The target was dUTP diphosphatase from Candidatus Marinimicrobia.

Target sequence: MMAVKIKRLSPHASLPSRQHSYDAGYDVTAVEETVIPAGKWTLVKTGIAVELPGEMEIQVRSRSGLALKYGIFCLNAPGTVDAGYRNEIGVILANFSQEDFQIHRGDRIAQLIFQIPKHPELVEVDDLSDSDRGPGGFGSTGR

Starting binder sequence: MRYFADLSEEELERAVERFLRSHDFPDDPVVLSAILEALEVWAEARNDDDFDPEEVVERLRRRRR

This is the structural model for those sequences.
């Protein structure tokens, strides 16, 4: 069983959690009040830091509800938190709406996806073989 | 306030243009990637197969120059 060590940097911080056991993402929350001005972006603090196993990384992704309803998107999506990072996890949120967006302490602001990336050997070649899709992948849909 | 996904195409383009004007990095890959994601999310939510997010980004970038 893999374990990720997590440290709360503030008594107001919450540990990331999943709404359902089948969700890929763990909701992360804001540790303090923050306003994201219309048309701008703001770093939102989470009050947590992690120690990942050496193979693991975190991708920081937008919450679909914030994106669809309020035009709030992560600028670090897909952001990466590398295994060596020990500082507070911050979420950079962009506001594409026409009104300032108020973040309250404890609001769910992003999701964390824990992954183990592959690091294949890259082999340069002169030619590639054909695939089941064929060469027409780009622009092949026509009108 | 209406949802982001309910914006008209004209309203969407104005929102993106305002976002671009508020930043000093017109060719910043992070900013461009976020804009493309927002446009793609909007287009998918409206089921608009004719909307081309990359053409919109290119047009708005030219206007910033």
């Amino acid at each position: 069983m893999m374990a990720v060590k997590i440290k709360r940097l503030s008594p107001h911080a919450s540990l990331p959690s999943r709404q359902h056991s089948y969700d890929a993402g763990y909701d992360v929350t804001a540790v303090e009040e923050t306003v994201i001005p219309a048309g701008k972006w703001t770093l939102v603090k989470t009050g947590i830091a992690v120690e990942l196993p050496g193979e693991m990384e975190i991708q920081v992704r937008s919450r679909s509800g914030l994106a669809l309803k309020y035009g709030i998107f992560c600028l670090n999506a897909p952001g990466t938190v590398d295994a060596g990072y020990r500082n507070e996890i911050g979420v950079i949120l962009a506001n594409f709406s026409q009104e300032d967006f108020q973040i309250h302490r404890g609001d769910r602001i992003a999701q964390l996806i824990f992954q183990i990336p592959k690091h294949p050997e890259l082999v340069e070649v002169d030619d590639l073989s054909d695939s089941d899709r064929g060469p027409g992948g780009f622009g092949s849909t026509g009108r | 306030m209406r949802y982001f996904a309910d914006l008209s195409e004209e309203e969407l383009e104005r929102a993106v243009e305002r976002f671009l004007r508020s930043h000093d990095f017109p060719d910043d890959p992070v900013v461009l990637s976020a804009i493309l994601e927002a446009l793609e999310v909007w287009a998918e939510a409206r089921n608009d197969d004719d909307f081309d997010p990359e053409e919109v980004v290119e047009r708005l970038r030219r206007r910033r120059r």

Every structure and binding outcome described here was computed, not measured.

The first round made R2V+V30A in the binder. R2, in the N-terminal loop, had grazed target K69, while V30, in helix 2, had rested on target L75. The variant ranked lower than the starting design, and its placement on the target was uncertain. Alanine may have been too short to cover the leucine, though the loss of arginine could also have mattered.

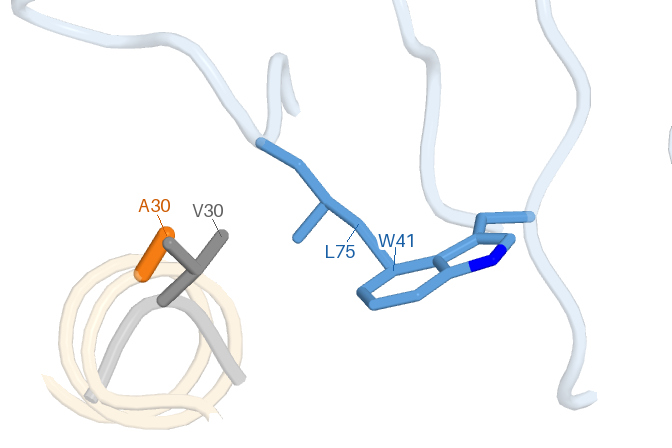
V30A is overlaid on the earlier design's pose near target W41 and L75, with the old side chain gray, the new one orange and target residues blue. In every panel, a dashed line is a polar contact in that particular model; the text follows the consensus of the predictions, so the two can differ.

Next came R18P+F19S+I35P. In helix 1, R18 had hydrogen-bonded to the backbone of target S97 and touched Q98, and F19 had lain against target G39, K40, A94 and F96. I35, in helix 2, had also met F96. This design was expected to be a weaker binder and had no reliable pose. Prolines tend to disrupt helices, and serine cannot replace a broad aromatic surface, so any of the three could have contributed.

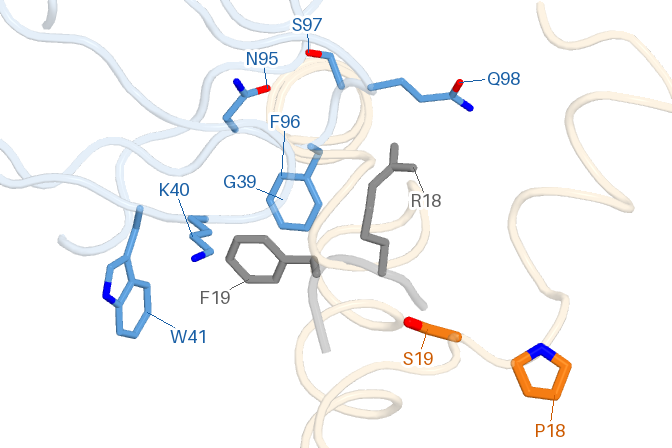
F19S and R18P are overlaid on the earlier pose beside target G39, K40, F96, S97 and Q98.

Round three, R18N+V31F, replaced the same arginine along with a helix 2 valine that had no steady target contact. The ranking hardly moved, and the starting design was kept. N18 made no lasting contact, whereas F31 reached target W41 and L75. Either the arginine's hydrogen bond mattered little or the new packing offset its loss.

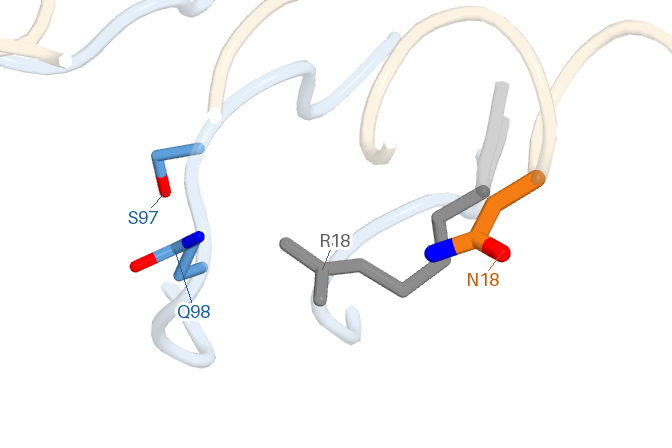
R18N is shown with target S97 and Q98.

F4L+A15V followed. F4, in the N-terminal loop, had formed backbone-to-backbone hydrogen bonds with target L68 and K69 and set its ring against Y70, G71 and F73. A15, in helix 1, had only brushed target F96. The pair ranked lower, with no dependable bound structure. Leucine may have filled the ring's site poorly, or the β-branched valine may have strained the helix.

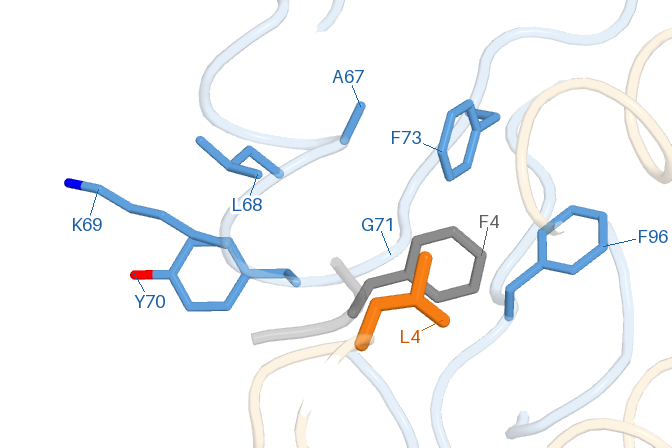
F4L is shown among target L68, K69, Y70, G71 and F73.

The fifth round combined F4H+H23M+E37V. Besides F4, it altered loop residue H23, which had leaned on target W41, and E37 of helix 2, which had lain against target F73. A weaker binder was expected, and the model could not place it with confidence. Histidine kept a ring at position 4, but a smaller, more polar one that perhaps suited the aromatic surroundings less well. Its effect could not be separated from the other two.

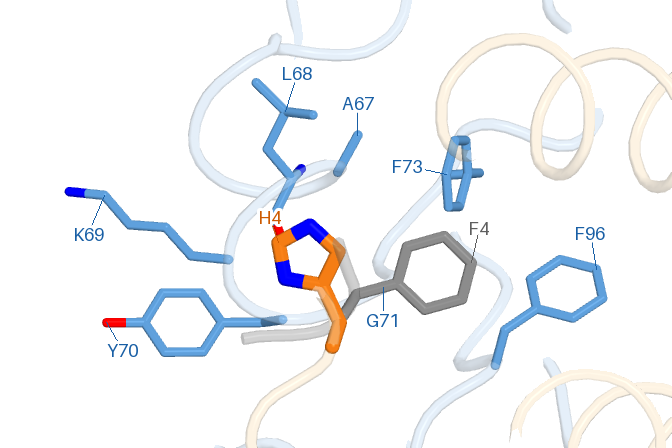
F4H is overlaid on the earlier pose near target L68, K69, Y70, G71 and F73.

In V16L+F25Y, neither original residue, V16 in helix 1 or F25 in the following loop, had held a steady target contact. The variant ranked higher and became the best design so far. L16 now reached target F96, as did binder F4, while Y25 made no persistent contact. Leucine's longer reach and greater helix preference plausibly consolidated the nonpolar cluster around F96, although the tyrosine may have helped indirectly.

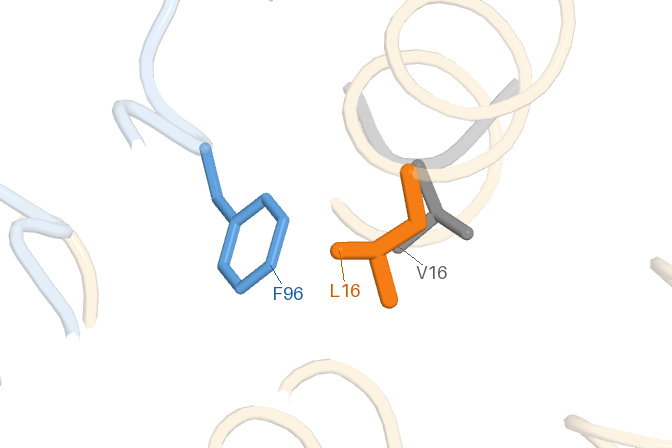
V16L is shown beside target F96.

On that new background, round seven tried L16F+F19Y+S22K, all in helix 1. L16 had touched target F96, F19 had spanned target G39, K40, W41, A94 and F96, and S22 had hydrogen-bonded to the G39 backbone. The result was expected to be a much weaker binder, and no credible pose emerged. Every side chain had grown, which suggested crowding, and lysine also brought a positive charge near target K40.

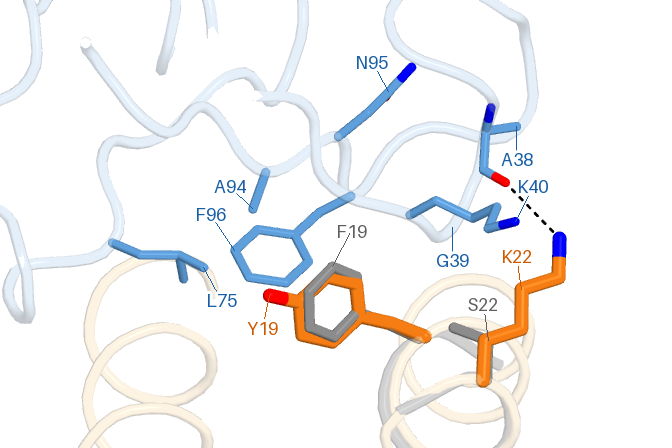
F19Y and S22K are shown with target G39, K40, A94, N95 and F96.

H23S+P53A exchanged the histidine lying on target W41 and a helix 3 proline with no steady target contact. It ranked about level with the best design so far and was not adopted. Neither new residue held a contact, and binder F19 also lost touch with W41. The histidine's packing therefore appeared dispensable.

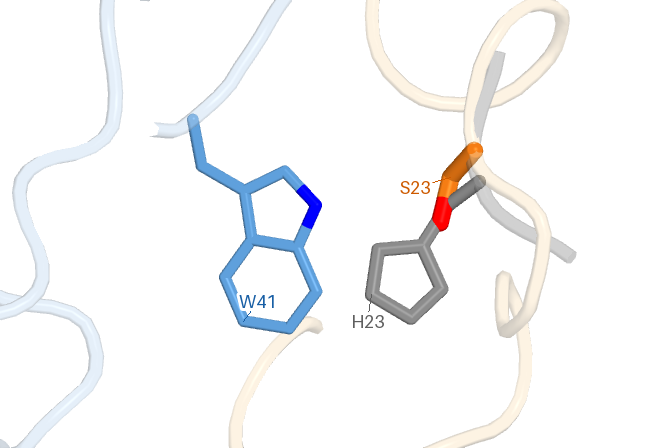
H23S is shown next to target W41.

Round nine made L16V+A34E+E37I. L16 and helix 2 residue A34 had both met target F96, while E37, in the best design so far, had hydrogen-bonded to target S62 as well as touching F73. The design ranked far lower and lacked a trustworthy pose. Valine at 16 only restored the starting residue, so suspicion also fell on helix 2, where a charge had been placed against a phenylalanine and a hydrogen-bonding group removed.

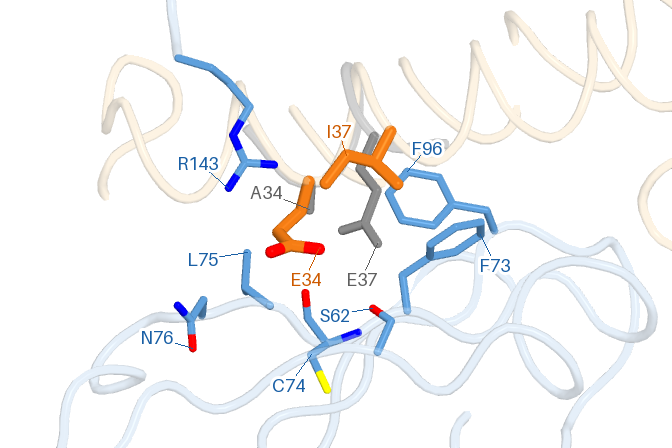
A34E and E37I are shown with target S62, F73, L75 and F96.

F4A+S22N+V41N came next. F4 had nestled against target G71, F73 and F96, S22 had bonded to the target G39 backbone, and binder V41, in helix 2, had covered target L68 and F73. This was expected to be a far weaker binder, and its position remained unresolved. Removing the ring and making position 41 polar probably stripped nonpolar cover from F73, though S22N might have added to the loss.

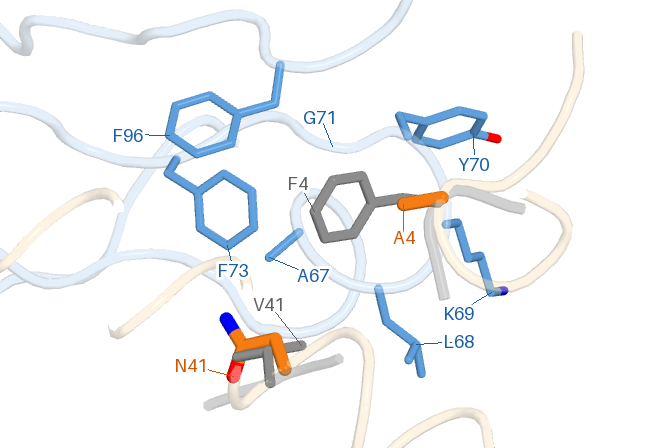
F4A and V41N are shown with target L68, K69, G71, F73 and F96.

The eleventh round was M1I+E11L+V30A. In the best design so far, M1 at the chain's start had touched target Y70, E11 in helix 1 had skimmed target Q98, and V30 had met target L75 and N76. The ranking fell steeply, with no convincing pose. V30A had now appeared in two lower-ranking designs with different partners, which hinted that valine's bulk was useful beside L75.

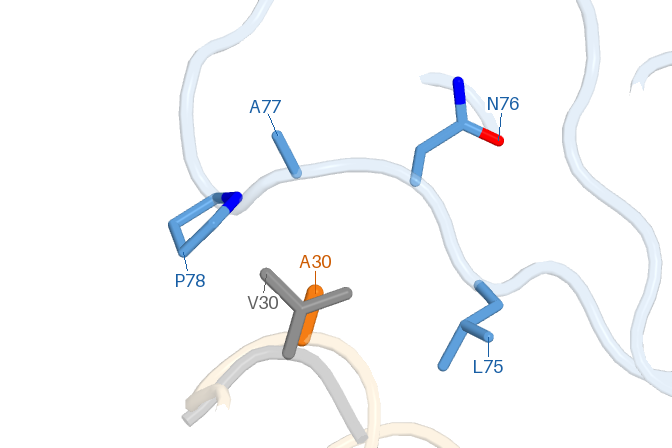
V30A is overlaid on the earlier pose beside target L75, N76, A77 and P78.

Y3P+E37Q replaced a loop tyrosine resting on target K69 and the glutamate at target S62 and F73. The variant was expected to be a weaker binder, and the prediction did not settle on a pose. Proline may have distorted the backbone just ahead of the hydrogen bonds made by F4. Glutamine kept glutamate's length but, being neutral, may have accepted the serine's hydrogen bond less well.

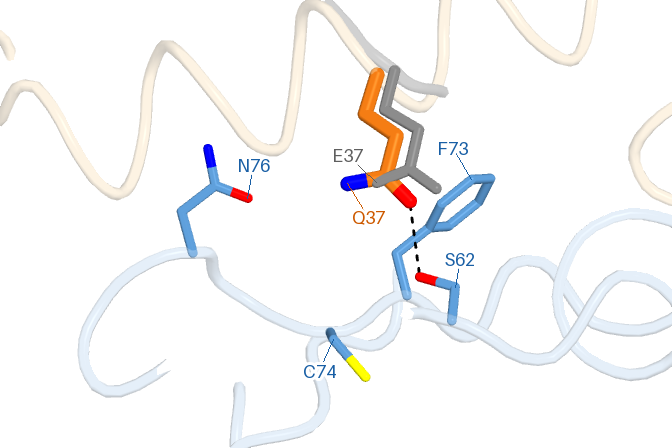
E37Q is shown with target S62, F73, C74 and N76.

Round thirteen paired R18I+A38S. In the best design so far, R18 had lain against the target's A38, while the binder's own A38, in helix 2, had fitted against target F73 and F96. The design ranked much lower and could not be reliably positioned. Since losing the arginine had been tolerated before, a hydroxyl pressed against two aromatic rings was a plausible cause, though isoleucine's branched shape could also have interfered.

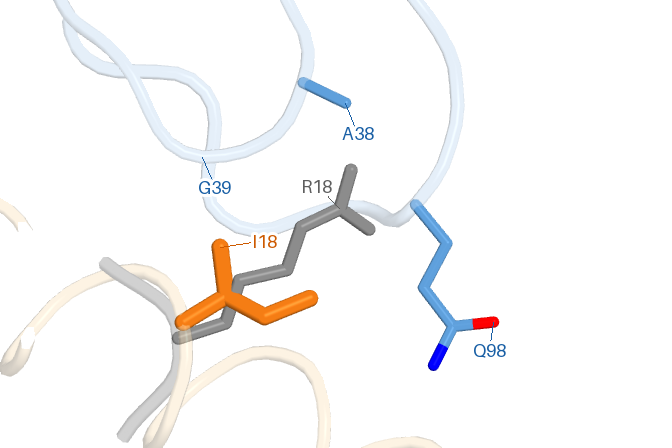
R18I is shown near target A38, G39 and Q98.

H23S+D24G+P29E changed the loop after helix 1 and the beginning of helix 2. H23 had rested on target W41, and neither D24 nor P29 had kept a target contact. The variant was expected to be a much stronger binder and became the best design so far. The backbone of S23 now hydrogen-bonded to W41, G24 grazed that residue, and binder Y25 settled against it. S22 traded its bond to target G39 for one from its own backbone to K40, and F19 gained target N95. E29 made no steady contact.

Because H23S had brought no gain in round eight, D24G or P29E was probably needed, alone or with the serine. Glycine's flexibility may have let the loop lie along the target strand carrying K40 and W41.

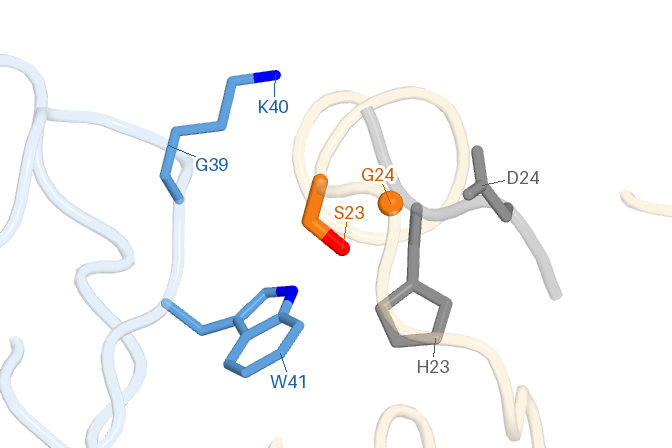
H23S and D24G are shown with target G39, K40 and W41.

From this design, round fifteen made Y3Q+A15Y+E37W. Y3 had leaned on target K69, A15 had lightly touched target F96 and Q98, and E37 had bonded to target S62 beside F73. It ranked far lower. Q3 still met K69, Y15 reached Q98, and binder M1 picked up target E99. W37 touched S62, but the hydrogen bond and the F73 contact were gone, and binder A34 left F96. The bulky rings may have pushed helix 2 off the aromatic patch.

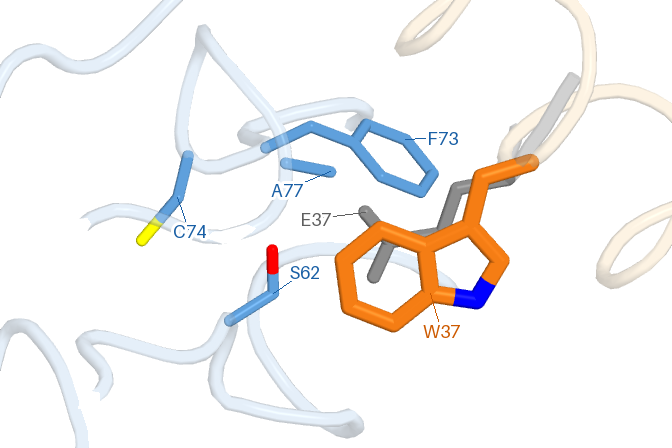
E37W is shown with target S62, F73, C74 and A77.

Round sixteen tested M1I+F4N. M1 had only brushed target Y70, whereas F4 had bonded to the L68 and K69 backbone and contacted Y70, G71, F73 and F96. A much weaker binder was expected. I1 held no contact. N4 kept the L68 bond and the F96 contact and added a hydrogen bond to the Y70 backbone, but lost the K69 bond and the remaining packing. Elsewhere, binder L12, F19 and V31 gained target F96, F73 and L75, respectively, while F19, V30 and A34 lost W41, L75 and F96. A small amide probably could not replace the ring as an anchor, although M1I was not tested separately.

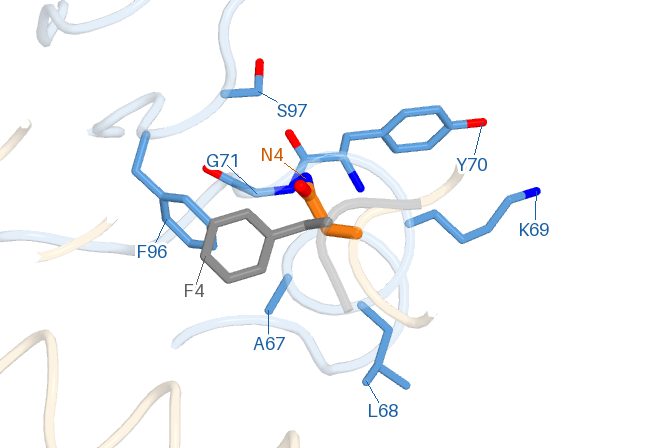
F4N is shown among target L68, K69, Y70, G71 and F96.

The best design overall came from round fourteen and carried V16L+H23S+D24G+F25Y+P29E. It ranked far higher than the start, with a confidently predicted interface.

Final binder sequence: MRYFADLSEEELERALERFLRSSGYPDDEVVLSAILEALEVWAEARNDDDFDPEEVVERLRRRRR

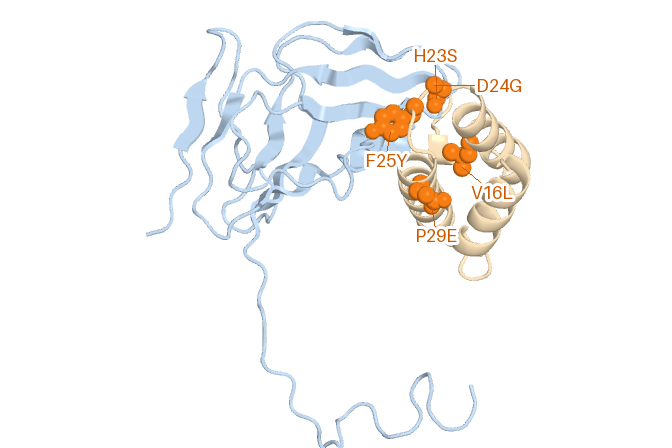
The final complex is shown with the target pale blue, the binder pale orange and the side chains that differ from the start as orange spheres.

The predictions favored a binder that covered target F73 and F96 with closely fitted nonpolar side chains: phenylalanine at 4 and 19, leucine at 16, alanine at 34 and 38, isoleucine at 35 and valine at 41. Valine at 30 and tyrosine at 25 extended that cover to target L75, with the tyrosine also meeting W41. Around this core, they favored backbone hydrogen bonds from binder positions 4 and 5 to the target's L68–K69 segment, and from a small, flexible S22–S23–G24 stretch to target K40 and W41. Glutamate at 37, bonded to target S62, was retained throughout, and every design replacing it or F4 ranked lower.

The predictions disfavored designs with smaller or polar residues in the nonpolar core, extra bulk at 16, 19 and 22, or prolines within the contacting helices or just before F4. Because substitutions always came in groups, these preferences were better supported as a pattern than at any single position.